Engineer: What surface does this minibinder cover on its target, holo-[acyl-carrier-protein] synthase from Pseudomonadota?

The target sequence: MVIARIEQSLLRFGERFEQRVFTREELRQAQARGNKARRLAMLFAAKEAVSKALGTGFHQGVAASHIEIIHQPSGKPEVTLHAGAARAAERLGVDIVHVSLTDDDGVAMAFAVAEIIGITESGEG

The starting binder, 67 residues long: DPYDRRALRRLVRSFEEEAKGMTVTEAIQTFLARFHEFVIENAVTENLEAELEVNGNRLRAYASKRH

The two are predicted to dock like this:
Amino acid sequence: MVIARIEQSLLRFGERFEQRVFTREELRQAQARGNKARRLAMLFAAKEAVSKALGTGFHQGVAASHIEIIHQPSGKPEVTLHAGAARAAERLGVDIVHVSLTDDDGVAMAFAVAEIIGITESGEG
Amino acid sequence: DPYDRRALRRLVRSFEEEAKGMTVTEAIQTFLARFHEFVIENAVTENLEAELEVNGNRLRAYASKRH
């Protein structure tokens, strides 16, 4: 249960856990919205979805903090890849990544779609 | 659940046909909405992934659902 696990981690480890997983800007936005734990759980689900759409998961040098998701004033989420995630995207030929996030009955859900531009390694469905 | 995956493949194939003529941006946004609706309407409990091709553009999609 990702939301409960995030809440437990925040209660036990505080800032160290938050800074390891989320960027400074992500934390700033989550703090401003009133339900920080729920926002962070939704962001974590989104980071996972992006990592899977990249083809790496949280492996191959890709960490959750490398995948930054910031909401525009309109509320639209925008993905920026940093460090190991940016390098992995370049290596794997991933160009554009879009996400949507939702929360339904305490379940955090995220959807990611990535455009694959080159042929480096491709999964056949 | 094999049923959910088979149904998702049908959605993908139908979408690839429907999306002929869309830009890659339109296709991504439209598929995101269809994928979201599919997960909700079918009460999918597992994470899902799909690959699709729209007008020569390859897309990879993933749905993460955490309880």
């Amino acid at each position: 249960m990702v939301i409960a696990r995030i809440e437990q981690s925040l209660l036990r480890f505080g800032e160290r856990f938050e800074q390891r997983v989320f960027t400074r800007e992500e934390l700033r936005q989550a703090q401003a919205r009133g339900n920080k734990a729920r926002r962070l759980a939704m962001l974590f689900a989104a980071k996972e979805a992006v990592s899977k759409a990249l083809g790496t998961g949280f492996h191959q040098g890709v960490a959750a903090s490398h995948i930054e998701i910031i909401h525009q004033p309109s509320g639209k989420p925008e993905v920026t890849l940093h460090a190991g995630a940016a390098r992995a995207a370049e290596r794997l030929g991933v160009d554009i990544v879009h996400v949507s996030l939702t929360d339904d009955d305490g379940v955090a859900m995220a959807f990611a779609v990535a455009e694959i531009i080159g042929i480096t390694e491709s999964g056949e469905g | 659940d094999p049923y959910d995956r088979r149904a998702l493949r049908r959605l993908v194939r139908s979408f690839e046909e429907e999306a002929k003529g869309m830009t890659v941006t339109e296709a991504i946004q439209t598929f995101l909405a269809r994928f979201h609706e599919f997960v909700i309407e079918n009460a999918v409990t597992e994470n899902l992934e799909a690959e699709l091709e729209v007008n020569g553009n390859r897309l990879r999609a993933y749905a993460s659902k955490r309880h």

Analyst: It covers the edge and face of a beta sheet, plus a neighbouring helix. The binder's second strand pairs with the target's backbone from A108 to I116, while its second helix lies across target H98, F111 and V113. All structures and binding outcomes here are computed predictions, not measurements.

Engineer: Call the best design so far the parent. Where does V24N land relative to it?

Analyst: On par, as predicted. Binder V24, in the second helix, rests against target E115, and asparagine makes a hydrogen bond to it instead. Either contact seems acceptable, and the parent stays.

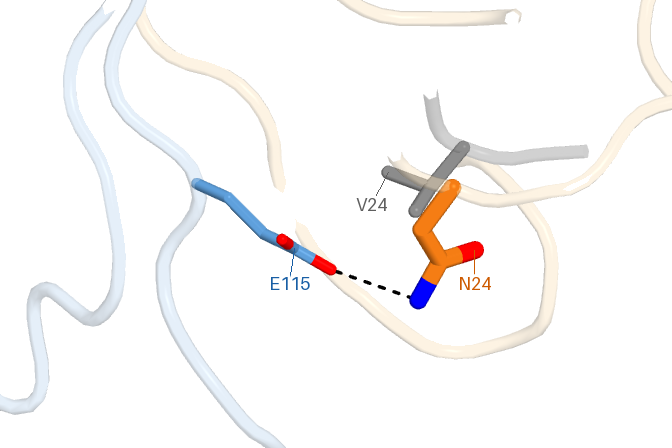
V24N beside target E115, with the old side chain gray, the new one orange and target residues blue. Only one of the repeated predictions is pictured each time, with dashes for its possible hydrogen bonds; only those that persist from model to model count as bonds in the text.

Engineer: Would H36E with R66N make the binder better?

Analyst: Probably, yes: predicted binding is far better, and this becomes the parent. Helix residue H36 touches target T102 and F111, whereas glutamate keeps F111 and hydrogen-bonds to S100. On the binder's strand, N66 gives up arginine's salt bridge to target E48 and meets A45. This round alone cannot divide the credit.

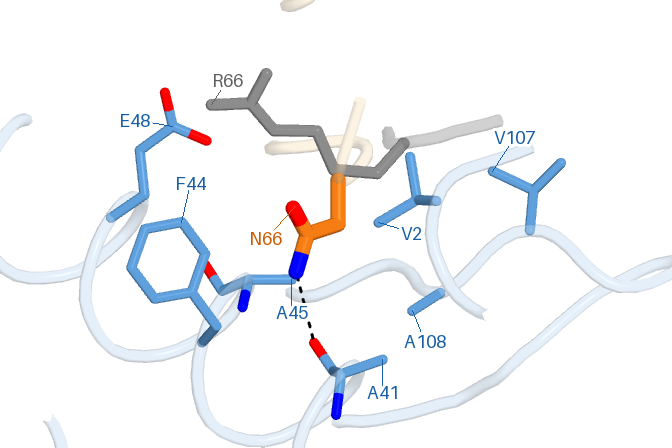
R66N among target V2, A45, E48 and A108.

Engineer: How does binding shift, if at all, with S64V?

Analyst: It doesn't shift appreciably in the prediction. Valine on the strand loses serine's hydrogen bond to target E48 but adds contact with A45. The two effects may cancel, and S64 stays.

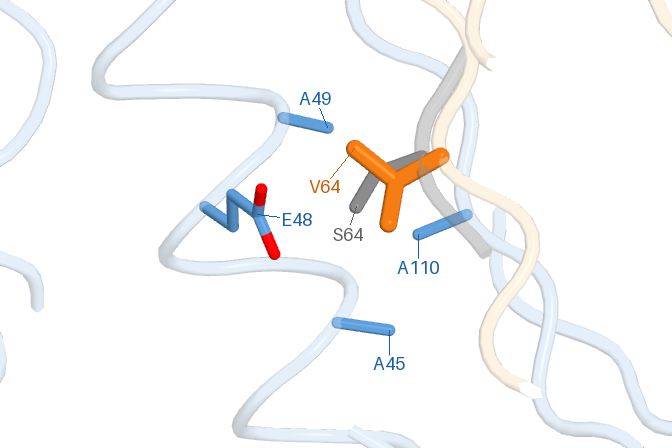
S64V with target A45, E48, A49 and A110.

Engineer: Where does L32F land relative to the parent?

Analyst: Far below it in predicted binding. From the helix, both side chains reach target H98 to S100 and F111 to V113, but with phenylalanine, binder I28 loses target I96 and V113. The bulkier ring may disturb how the helix sits on the sheet.

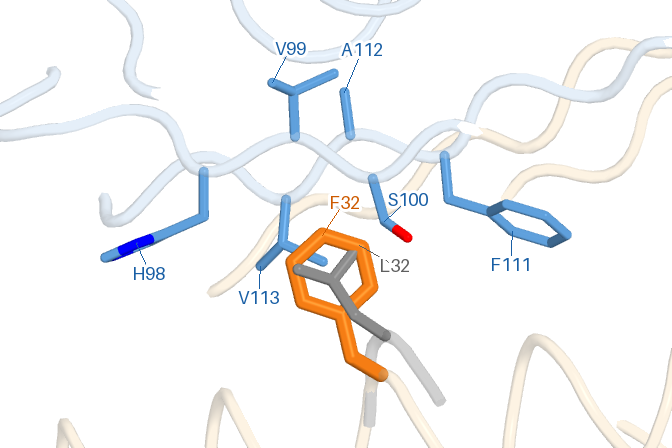
L32F over target H98 to S100 and F111 to V113.

Engineer: Would N66R make the binder better?

Analyst: Probably not; predicted binding looks unchanged, so N66 stays. Arginine keeps the backbone bond to target A108 and loses contact with V2 and A45. Since this reversal costs little, H36E probably accounts for the earlier gain, perhaps through its bond to target S100.

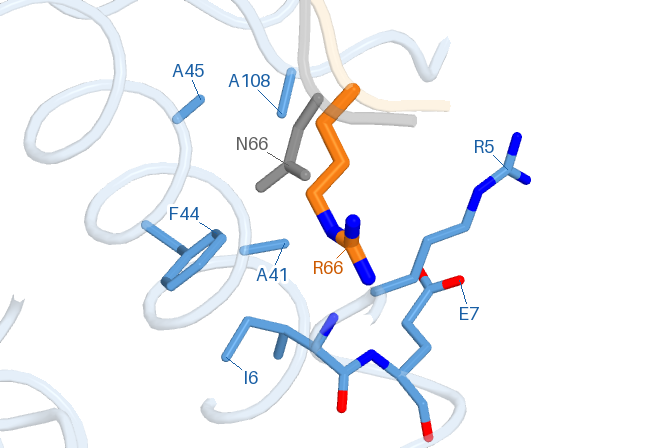
N66R near target F44, A45 and A108.

Engineer: How does binding shift with L32V and V39L together?

Analyst: It is predicted to fall sharply. Binder V32 retains only target F111 and V113, while L39, further along the helix, trades target F111 for M109. Valine may be too short to fill leucine's place, though neither mutation is tested alone.

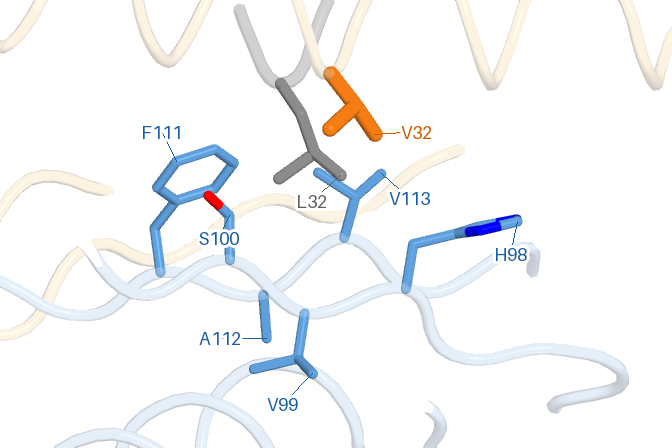
L32V with target H98, S100, F111 and V113.

Engineer: Where does R60D land?

Analyst: Far below the parent, by prediction. Binder R60 reaches from the strand to hydrogen-bond with the backbone of target A53 and L54. Aspartate keeps the strand pairing but loses those bonds, plausibly because it is short and cannot donate to backbone carbonyls.

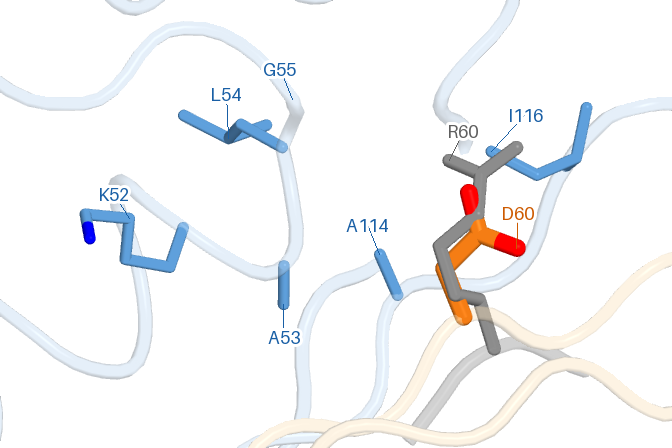
R60D with target A53, L54, A114 and I116.

Engineer: Would I40N with N66V be an improvement?

Analyst: Probably not; modelled binding looks worse. Helix residue I40 leans on target M109, which asparagine hardly reaches. Binder V66 keeps target A45 and A108 but loses V2. Either loss of nonpolar contact could contribute.

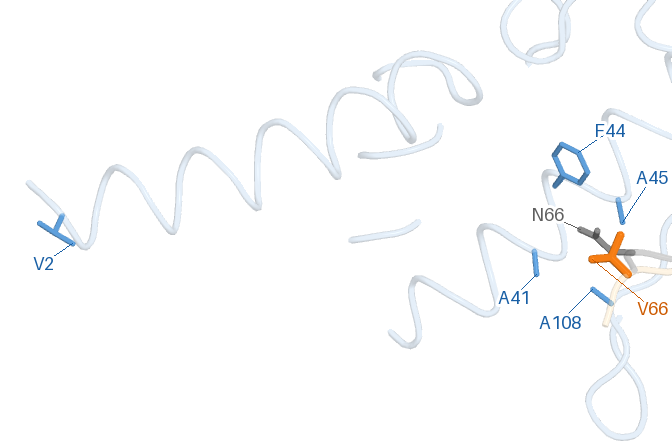
N66V near target V2, A45 and A108.

Engineer: Can you tell me how binding shifts with A61M?

Analyst: Steeply downward, in the prediction. Binder A61, on the pairing strand, only grazes target A112 and V113. With methionine, no reliable bound arrangement emerges, so there are no new contacts to read. Lack of room is one possible cause.

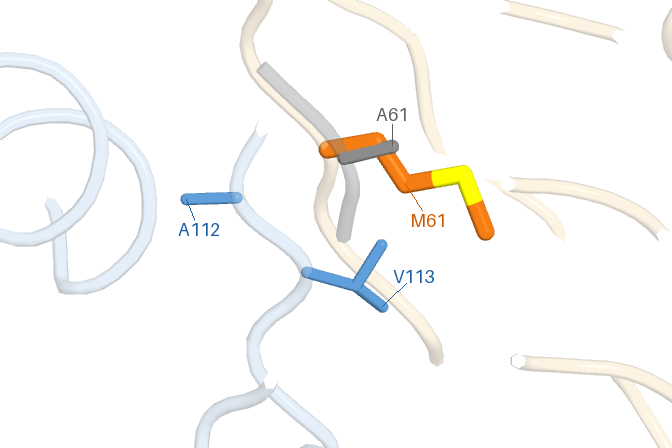
A61M with target A112 and V113.

Engineer: Where does K65I land relative to the parent?

Analyst: Above it in predicted binding, so it is carried forward. Strand residue K65 lies against target V107 and M109. Isoleucine keeps only M109, while binder E36 gains target T102. An uncharged, beta-branched side chain may suit both the strand and this greasy patch.

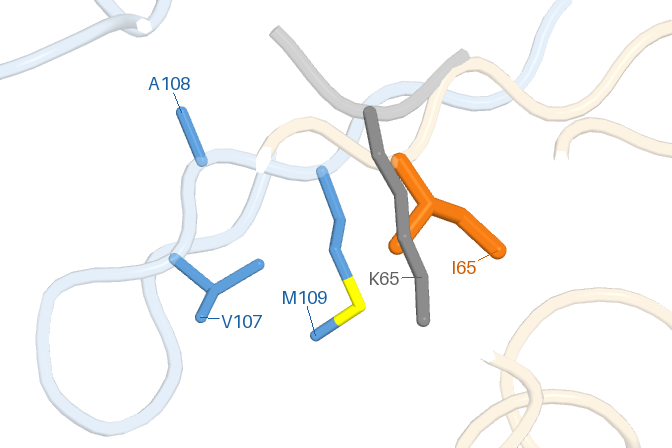
K65I beside target V107, A108 and M109.

Engineer: Would L32A with R60T make the binder better?

Analyst: Probably not; the prediction is far worse, and the binder shifts position. Binder A32 touches only target F111. Binder T60 loses the bonds to target A53 and L54, and its backbone pairs with A112 in place of A114. Both shortened side chains may contribute.

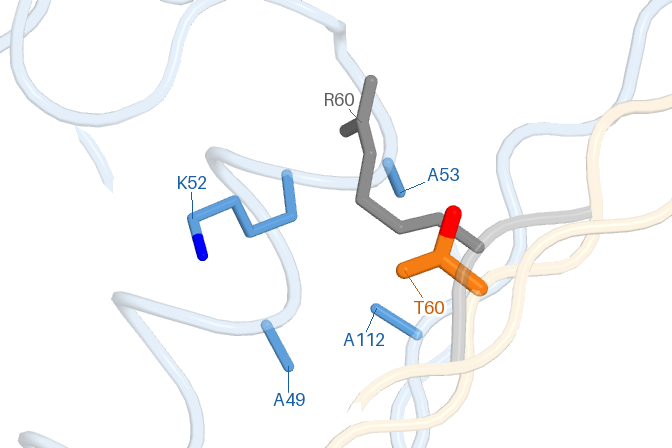
R60T near target A49, K52, A53 and A112, with the old binder laid onto the new pose.

Engineer: How does binding shift, if at all, with N47K?

Analyst: It is computed to drop a long way. Binder N47, in a loop, just brushes target E48, and lysine makes no lasting contact. The contacts don't explain so large a loss.

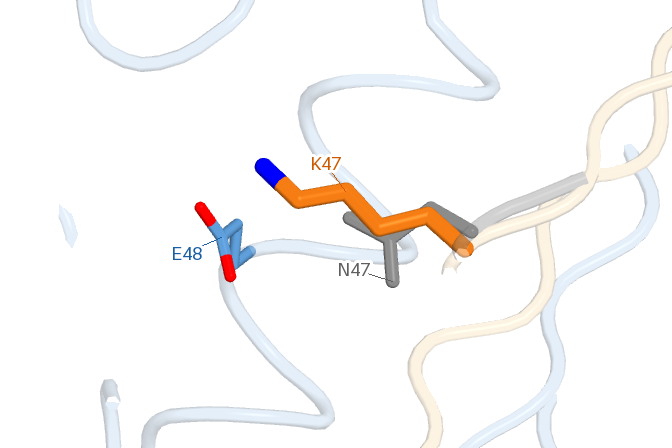
N47K with target E48.

Engineer: Where does S64V land on the present parent?

Analyst: On par again, in the prediction. Valine exchanges the hydrogen bond to target E48 for contact with A45, and binder Y62 loses target A49, as before. The position seems to accept either small side chain, and serine stays.

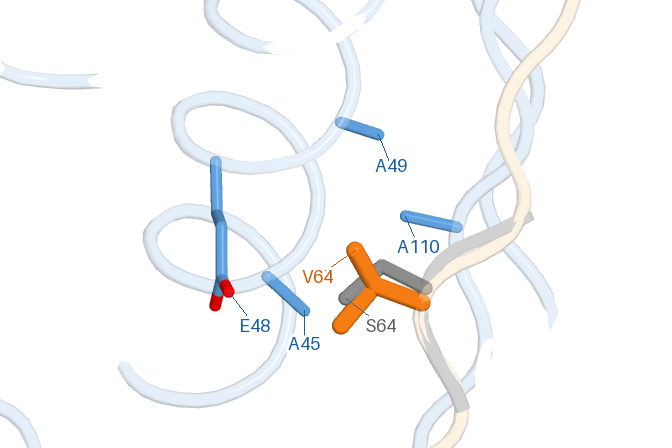
S64V among target A45, E48, A49 and A110.

Engineer: Would I28A make the binder better?

Analyst: Probably, yes; predicted binding improves, making this the parent. Helix residue I28 touches target I96, H98 and V113, whereas alanine meets E115. Binder T25 gains a hydrogen bond to target E115, and binder L32 gains target S100. Although some other contacts lapse, the smaller side chain may let the helix settle more favorably.

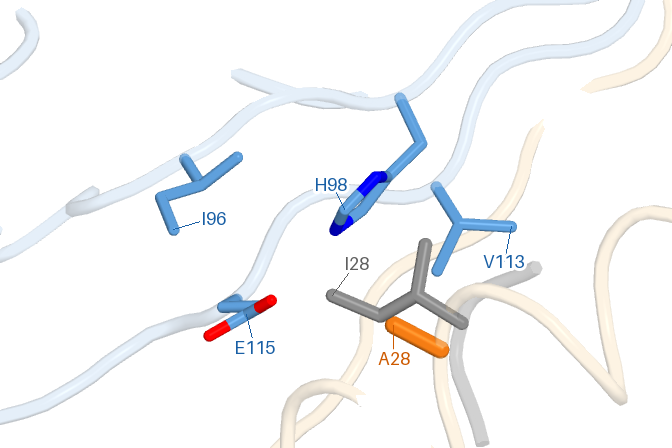
I28A with target I96, H98, V113 and E115.

Engineer: How does binding shift with L32F and L59E?

Analyst: Strongly downward, as modelled. Binder F32 loses target A112, and the bond from binder T25 to target E115 disappears. On the strand, E59 touches target V113 and E115 as leucine does, but puts like charges together. L32F alone is already costly on an earlier parent, so the share of L59E is unclear.

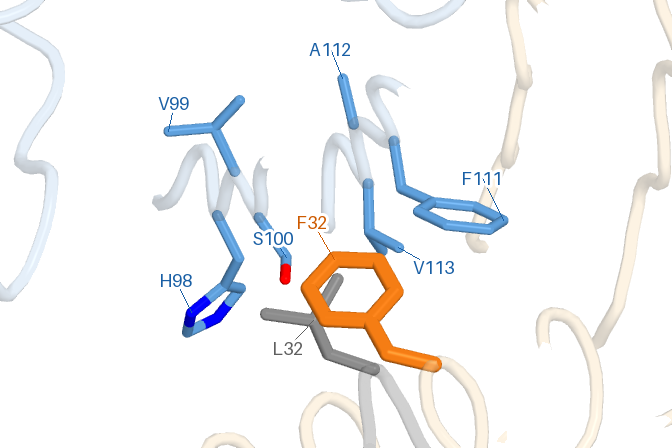
L32F against target H98, S100, F111, A112 and V113.

Engineer: Where does V24A with R58K land?

Analyst: On par in predicted binding, so the parent stays. Binder A24 largely withdraws from target E115, while K58 keeps arginine's backbone bond and contact with target I116. That backbone bond needs no particular side chain, which may explain the tolerance.

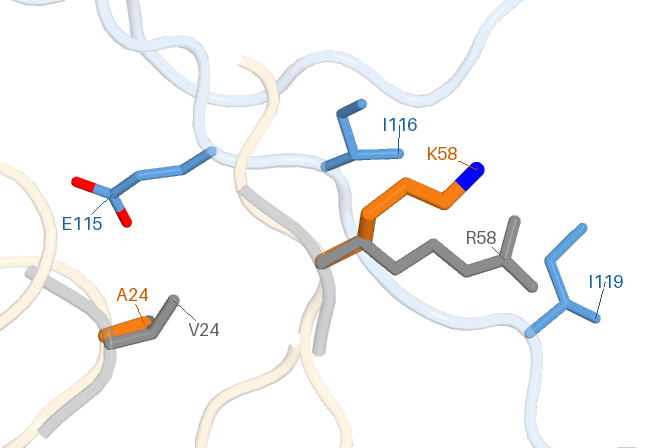
R58K and V24A near target E115, I116 and I119.

Engineer: Which design is best overall?

Analyst: The one carrying I28A, H36E, K65I and R66N, which is predicted to bind far better than the start, with a confidently modelled interface.

Its sequence: DPYDRRALRRLVRSFEEEAKGMTVTEAAQTFLARFEEFVIENAVTENLEAELEVNGNRLRAYASINH

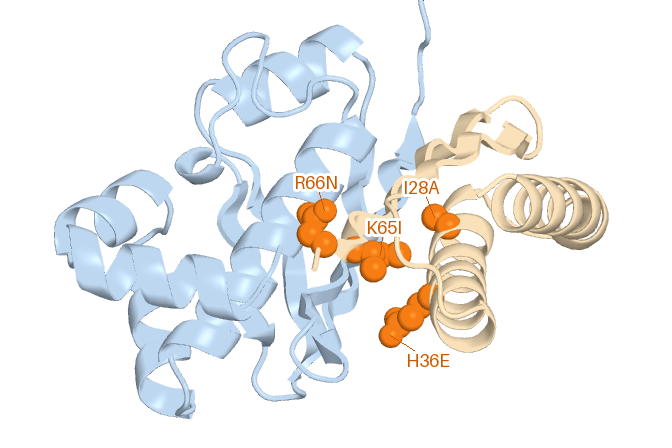
The whole final complex, with the target pale blue, the binder pale orange and side chains that differ from the start as orange spheres.

Engineer: What does this target want from a binder?

Analyst: The predictions favor a strand paired along target A110 to I116 and a helix seated on the sheet. On the binder's helix, they favor leucine at 32, a small residue at 28 and glutamate at 36, within reach of target S100. On its strand, they favor arginine at 60 for the backbone of target A53 and L54, alanine at 61, and nonpolar isoleucine at 65 against target M109. Binder positions 24, 58 and 64 tolerate the alternatives tried, and 66 takes asparagine or arginine.

They disfavor phenylalanine at binder position 32, aspartate at 60, methionine at 61 and, for unclear reasons, lysine at 47. Shrinking L32 or making I40 or L59 polar also looks risky, though that evidence comes only from paired mutations.